Student: What surface does this minibinder cover on its target, a bacterial antibiotic biosynthesis monooxygenase?

Target sequence: MYVTCVHVHVKPDRIEEFRQASILNHKESIQEPGNQRFDILQSKDDSSLFLLYEAYESEAAAAAHKSTAHYLKWRETVADWMAEPRKGVPYESVAP

Starting binder, 67 residues: QSLEELLREYELTESDLTPEQREILERWLRYMPPAEAEEDTRAALAGVRAAKRARERASGGSSAQQQ

Computed backbone of the complex, before any changes:
Amino acid sequence: MYVTCVHVHVKPDRIEEFRQASILNHKESIQEPGNQRFDILQSKDDSSLFLLYEAYESEAAAAAHKSTAHYLKWRETVADWMAEPRKGVPYESVAP
Amino acid sequence: QSLEELLREYELTESDLTPEQREILERWLRYMPPAEAEEDTRAALAGVRAAKRARERASGGSSAQQQ
């Protein structure tokens, strides 16, 4: 399973908007071929920090996500709301 | 770098993009900071290519020997 942990730092005045845009992206992403999970996580310690836990059955399926209309719209919508560039860190799942 | 040049780099043509994809990517390249726009567009085009290759394999298109 190919996992990407996307770390996002959101500008304080855009947190709710980011939550809503990311919920829309989640709803479509979980319907993609090969998607296993697409969790939108917000830090309990700092509400401006989010983790997108993106799990796909293959690296190719994960790459295809970035061609989808819902991803492209999300990326464009949230671009000005990020306090710093987002960071995607790839993982190989060990368990589950 | 223009969208046309990036498409060629990824062995894609405009017909590989939906009108919506093309419009969004053109806006990125025109209005985002150049380094960021190029990086994100390359990721999107890699995704288009991955999806295209997956469709070709699913339809039984020819594939090279892997071993």
């Amino acid at each position: 399973m190919y996992v990407t942990c996307v770390h996002v730092h959101v500008k304080p005045d855009r947190i709710e908007e980011f939550r809503q845009a990311s919920i829309l992206n989640h709803k479509e992403s979980i319907q993609e071929p090969g998607n296993q999970r697409f969790d939108i996580l917000q830090s309990k310690d700092d509400s401006s920090l989010f983790l997108l836990y993106e799990a796909y059955e293959s690296e190719a399926a994960a790459a295809a996500h970035k061609s989808t209309a819902h991803y492209l719209k999300w990326r464009e919508t949230v671009a000005d709301w990020m306090a710093e560039p987002r960071k995607g860190v790839p993982y190989e799942s060990v368990a589950p | 770098q223009s969208l046309e040049e990036l498409l060629r780099e990824y062995e894609l043509t405009e017909s590989d993009l939906t009108p919506e994809q093309r419009e969004i990517l053109e806006r990125w390249l025109r209005y985002m900071p150049p380094a960021e726009a190029e990086e994100d567009t390359r990721a999107a085009l890699a995704g288009v290519r991955a999806a295209k290759r997956a469709r070709e394999r699913a339809s039984g298109g020819s594939s090279a020997q892997q071993q």

Tutor: It covers a mostly helical patch, where the target's small Ala63, Ala64 and Ser67 lead to hydrophobic Leu72 and charged Lys73, Arg75 and Glu76. The binder meets it with helices 2 and 3. None of these binders has been made or assayed, so every structure and outcome here is a prediction.

Student: The first step is G47A. What does a methyl group do there?

Tutor: The binder's Gly47, in helix 3, just grazes the target's Ala63, Ala64 and Ser67. The edit is predicted to impair binding severely. No reliable bound arrangement emerges, perhaps because the helices approach too closely to admit a side chain.

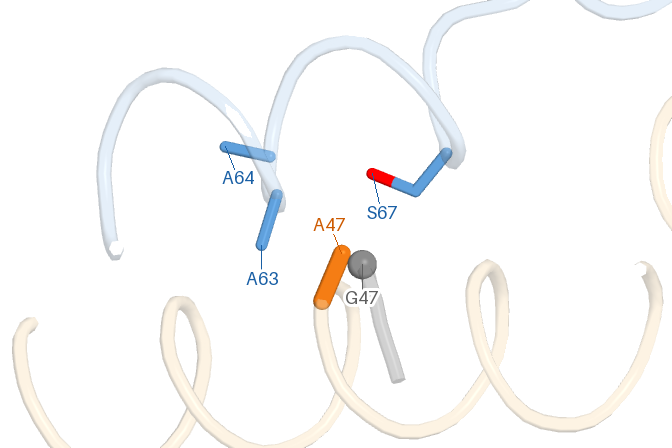
G47A beside target Ala63, Ala64 and Ser67, with the old residue in gray, the new in orange and the target's in blue. Only one of the repeated predictions is pictured each time, with dashes for its possible hydrogen bonds; only those that persist from model to model count as bonds in the text.

Student: What about A44F, a turn earlier on that helix?

Tutor: The binder's Ala44 lightly brushes the target's Lys66, Ser67 and Leu72. Phenylalanine is expected to reduce affinity greatly, and the binder's placement becomes uncertain. Light contact need not mean spare room, and the ring probably doesn't fit.

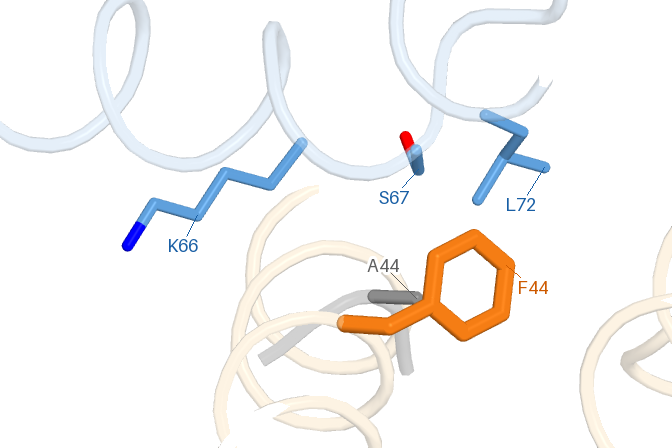
A44F with target Lys66, Ser67 and Leu72.

Student: D40N keeps the size and removes a charge. How does it fare?

Tutor: Asp40, on binder helix 3, forms a salt bridge with the target's Arg75. This edit is predicted to impair binding sharply, leaving no trustworthy complex. An amide can still form hydrogen bonds, so the negative charge seems to be what matters.

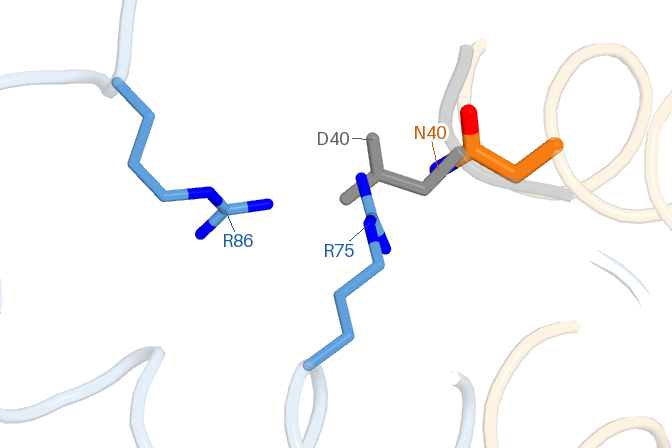
D40N near target Arg75 and Arg86.

Student: And A44W?

Tutor: It replaces the same binder alanine beside the target's Lys66, Ser67 and Leu72. Tryptophan is expected to reduce affinity far below that of the starting design. The binder finds no convincing position, plausibly through crowding again.

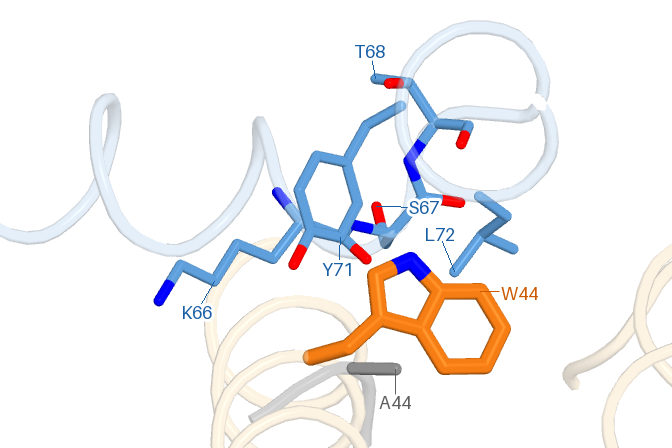
A44W laid onto the earlier design's pose, near target Lys66, Ser67, Tyr71 and Leu72.

Student: What happens with D40E?

Tutor: The binder's acid that pairs with target Arg75 grows by a methylene. This is predicted to improve binding, and the variant becomes the running best. Glu40 keeps that salt bridge, rests against Arg75, and also reaches the target's Arg86 for a salt bridge and Tyr71 for a hydrogen bond. Elsewhere, binder Glu20 gains contact with target Ala69. The same charge with a longer reach apparently suits these arginines.

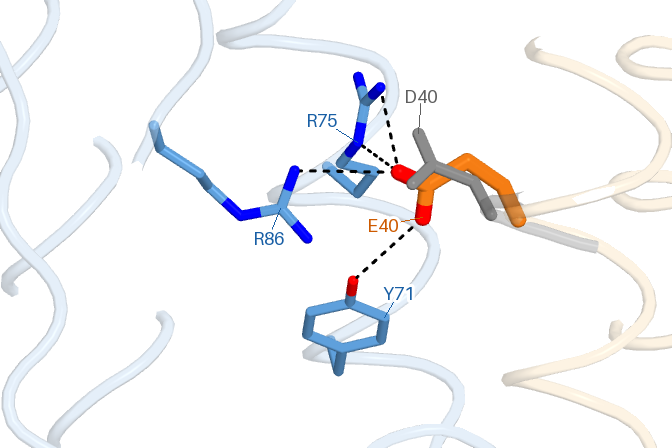
D40E among target Tyr71, Arg75 and Arg86.

Student: With Glu40 carried forward, how does A44Q do?

Tutor: Binder Ala44 still skims the target's Lys66, Ser67 and Leu72. Glutamine is predicted to impair binding heavily, with no dependable docking. Even a flexible, polar side chain appears too large here.

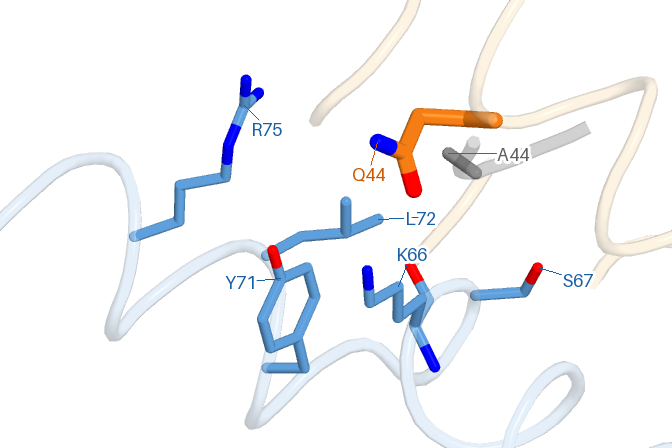
A44Q with target Lys66, Ser67, Tyr71, Leu72 and Arg75.

Student: And A51I, farther along helix 3?

Tutor: The binder's Ala51 makes only glancing contact with target Ala64. Predicted affinity is about unchanged, so the edit is not kept. Isoleucine does settle against Ala64, but binder Val48 loses its contact with target Ser67, and the gain and loss may cancel.

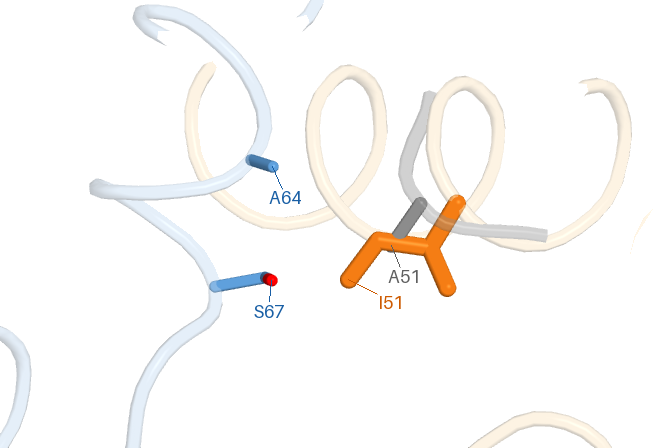
A51I beside target Ala64 and Ser67.

Student: The next step combines two edits, E20L/T41I. What do they replace?

Tutor: Glu20, in binder helix 2, lies against the target's Ala69 and Lys73 and forms a salt bridge with that lysine. Thr41, in helix 3, has no persistent target contact. Together the edits are expected to enhance affinity, and both enter the running best. Leu20 gives up the salt bridge but still touches Ala69 and Lys73, Ile41 makes no lasting target contact, and binder Ala50 now meets target Ala64. Leucine may suit the alanine's methyl and the lysine's hydrocarbon stem, or isoleucine may steady the binder's fold. Neither edit can be credited alone.

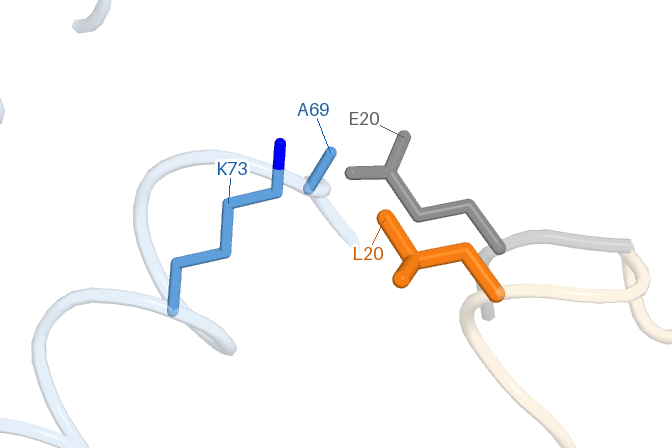
E20L with target Ala69 and Lys73.

Student: Does T18E matter?

Tutor: Thr18 sits in a binder loop, without consistent contact with the target. The edit is predicted to impair binding, and it is dropped. Glutamate has no regular target partner either, so the contacts don't explain this result.

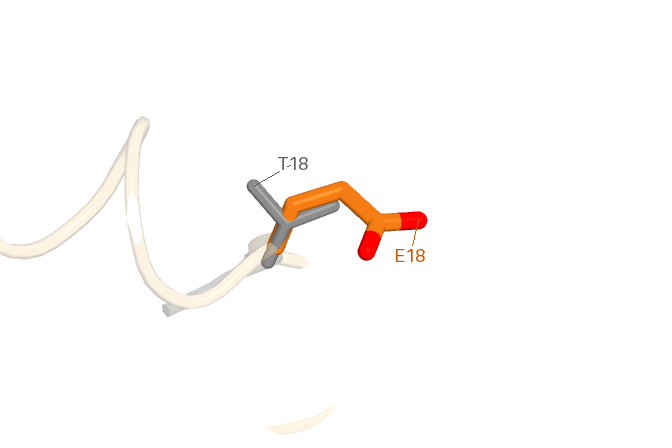
T18E, with no target residue near enough to draw.

Student: How does G47A behave on the current running best?

Tutor: Binder Gly47 remains in faint contact with the target's Ala63, Ala64 and Ser67. Once more, alanine is expected to reduce affinity drastically, and no credible complex forms in the prediction. The intervening edits seem to have opened no room here.

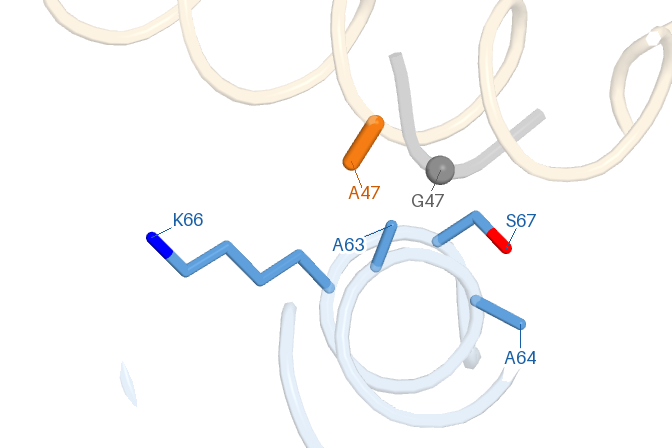
G47A near target Ala63, Ala64, Lys66 and Ser67.

Student: What about L25A/V48L?

Tutor: Leu25, on binder helix 2, has no sustained target contact, while Val48, on helix 3, leans on target Ser67. The pair is predicted to impair binding badly, leaving the binding mode unresolved. Trimming Leu25 might loosen the binder's own core, and enlarging Val48 might crowd the interface, but this step cannot separate the two.

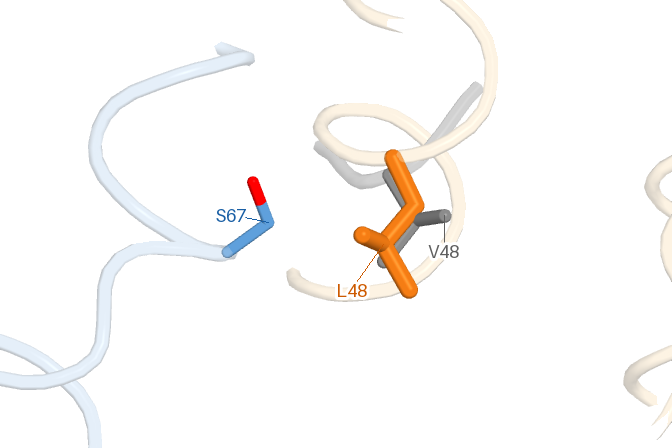
V48L beside target Ser67.

Student: And I24A?

Tutor: The binder's Ile24, in helix 2, nestles against the target's Leu72 and Glu76. Cutting it to alanine is expected to reduce affinity by a wide margin. The binder has no well-defined position, probably because a methyl covers too little of that hydrophobic leucine.

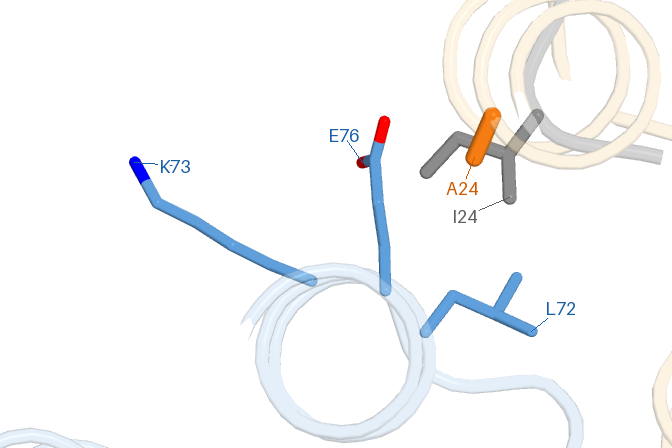
I24A with target Leu72, Lys73 and Glu76.

Student: What does R27T change?

Tutor: It removes Arg27 of binder helix 2, the salt-bridge partner of target Glu76. Threonine is predicted to impair binding greatly and gives no reliable docked structure. It lacks both the charge and the length of arginine, and either loss could be responsible.

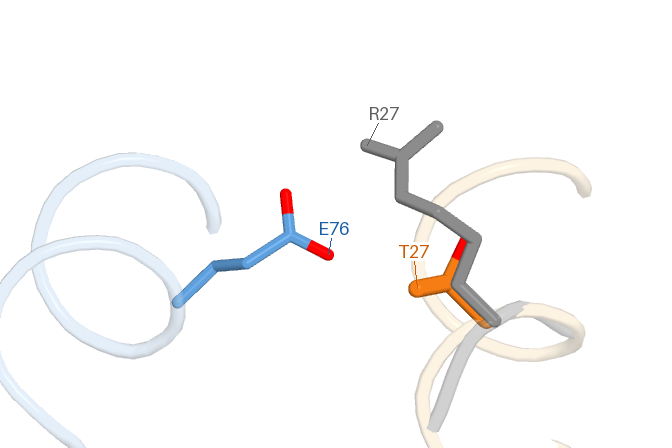
R27T overlaid on the earlier design's pose, with target Glu76.

Student: Back at binder position 24, how does I24V fare?

Tutor: The isoleucine touching the target's Leu72 and Glu76 loses a single carbon. This is expected to enhance affinity, so Val24 joins the running best. It touches the same target residues, while binder Val48 loses contact with target Ser67. Those contacts don't account for the gain. Valine may simply fit more comfortably while keeping the branched hydrophobic surface that alanine lacks.

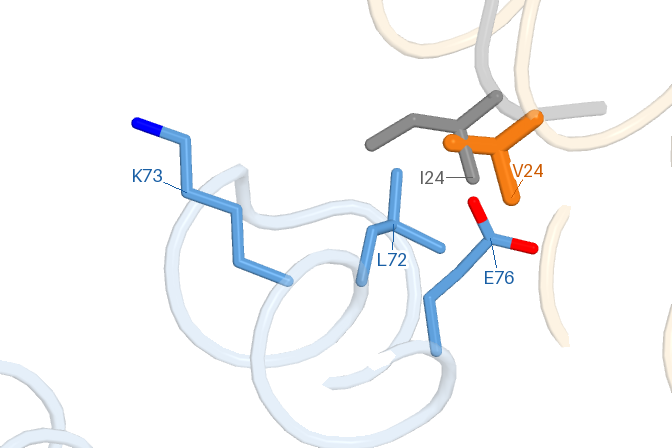
I24V beside target Leu72, Lys73 and Glu76.

Student: A44G takes a side chain away. What follows?

Tutor: Binder Ala44 now only grazes the target's Lys66 and Ser67. Glycine is predicted to impair binding severely, with no settled placement. Being small is evidently not enough. Alanine may also help by supporting the helix, which glycine makes more flexible.

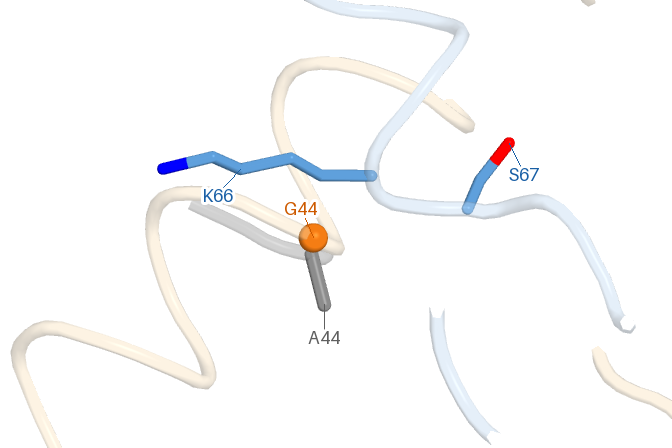
A44G superimposed on the earlier design's pose, near target Lys66 and Ser67.

Student: And E40L/A44D?

Tutor: The binder's Glu40 forms salt bridges with the target's Arg75 and Arg86, and its Ala44 brushes target Lys66 and Ser67. This combination is expected to reduce affinity steeply, and the complex cannot be modelled with confidence. Leucine cannot pair with the arginines, and aspartate puts a charge into a seemingly tight space. Either or both could be the cause.

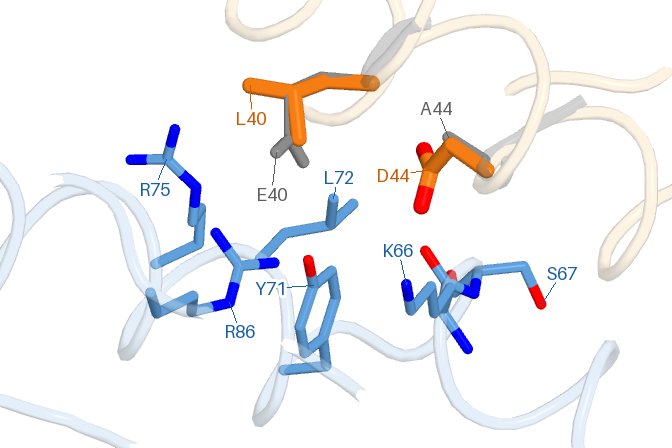
E40L/A44D laid onto the earlier design's pose, with target Lys66, Ser67, Arg75 and Arg86.

Student: What is the effect of A46P?

Tutor: Ala46, in binder helix 3, scarcely reaches target Ala63. Proline there is predicted to impair binding profoundly, and no clear bound state appears. It lacks the backbone hydrogen that a helix uses for hydrogen bonding, so it likely distorts this one.

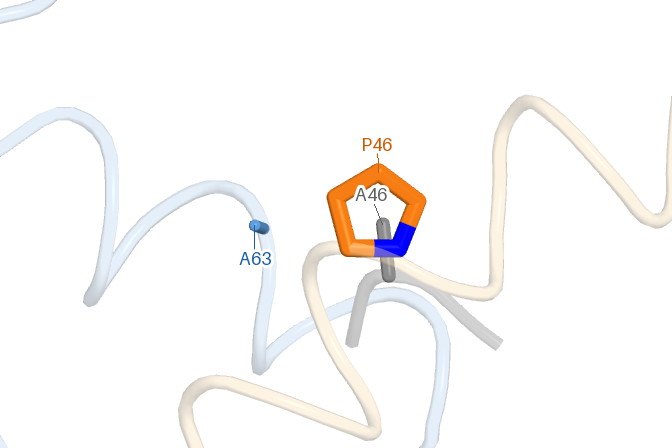
A46P placed on the earlier design's pose, beside target Ala63.

Student: How about A50L?

Tutor: Binder Ala50, also in helix 3, sits against the target's Ala60 and Ala64. Leucine is expected to reduce affinity markedly, far below the running best. No dependable arrangement remains, which suggests that the alanines meet too closely to accept a larger group.

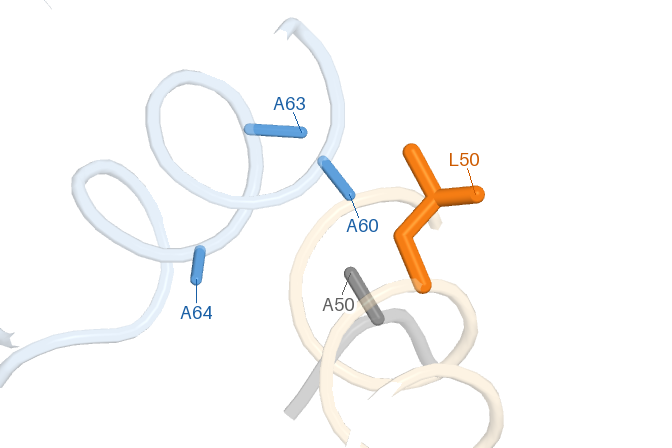
A50L with target Ala60, Ala63 and Ala64.

Student: Which design comes out best overall?

Tutor: The one carrying E20L/I24V/D40E/T41I. Together these edits are predicted to improve binding greatly over the start, and the interface is modelled with confidence.

Final binder: QSLEELLREYELTESDLTPLQREVLERWLRYMPPAEAEEEIRAALAGVRAAKRARERASGGSSAQQQ

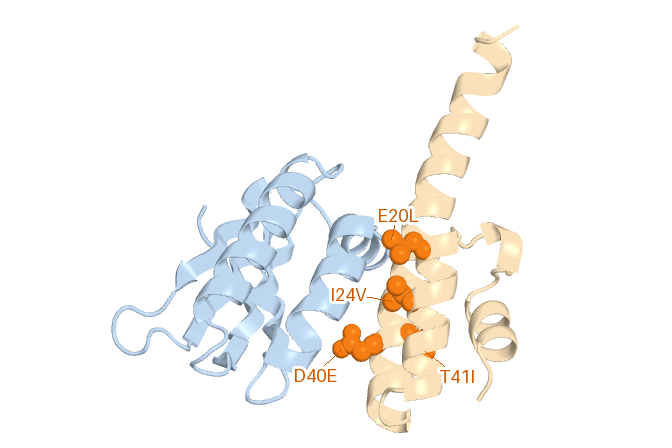
The whole final complex, with the target pale blue, the binder pale orange and the side chains changed by E20L/I24V/D40E/T41I as orange spheres.

Student: So what does this target want from a binder?

Tutor: The predictions favor hydrophobic cover for the target's Leu72, with complementary charges beside it. On binder helix 2, Gln21, Val24 and Trp28 provide that cover, and at position 24 valine does better than isoleucine and far better than alanine. Gln21 also forms a hydrogen bond to the backbone of target Ser67, and Trp28 to target Glu76, though no step varies either. Binder Leu20 rests on target Ala69, and is supported only together with Ile41.

For charge, they favor a long, positive side chain at binder position 27, facing target Glu76. They also favor an acid at position 40, preferably glutamate, which reaches both Arg75 and Arg86 of the target. The binder's unedited Glu36 pairs with Arg75 too.

Where helix 3 passes the target from Ala60 to Ser67, the predictions favor small binder residues: alanine at 44, glycine at 47 and alanine at 50. They argue against adding bulk at those positions, putting glycine at 44 or proline at 46, and removing the charge at 27 or 40.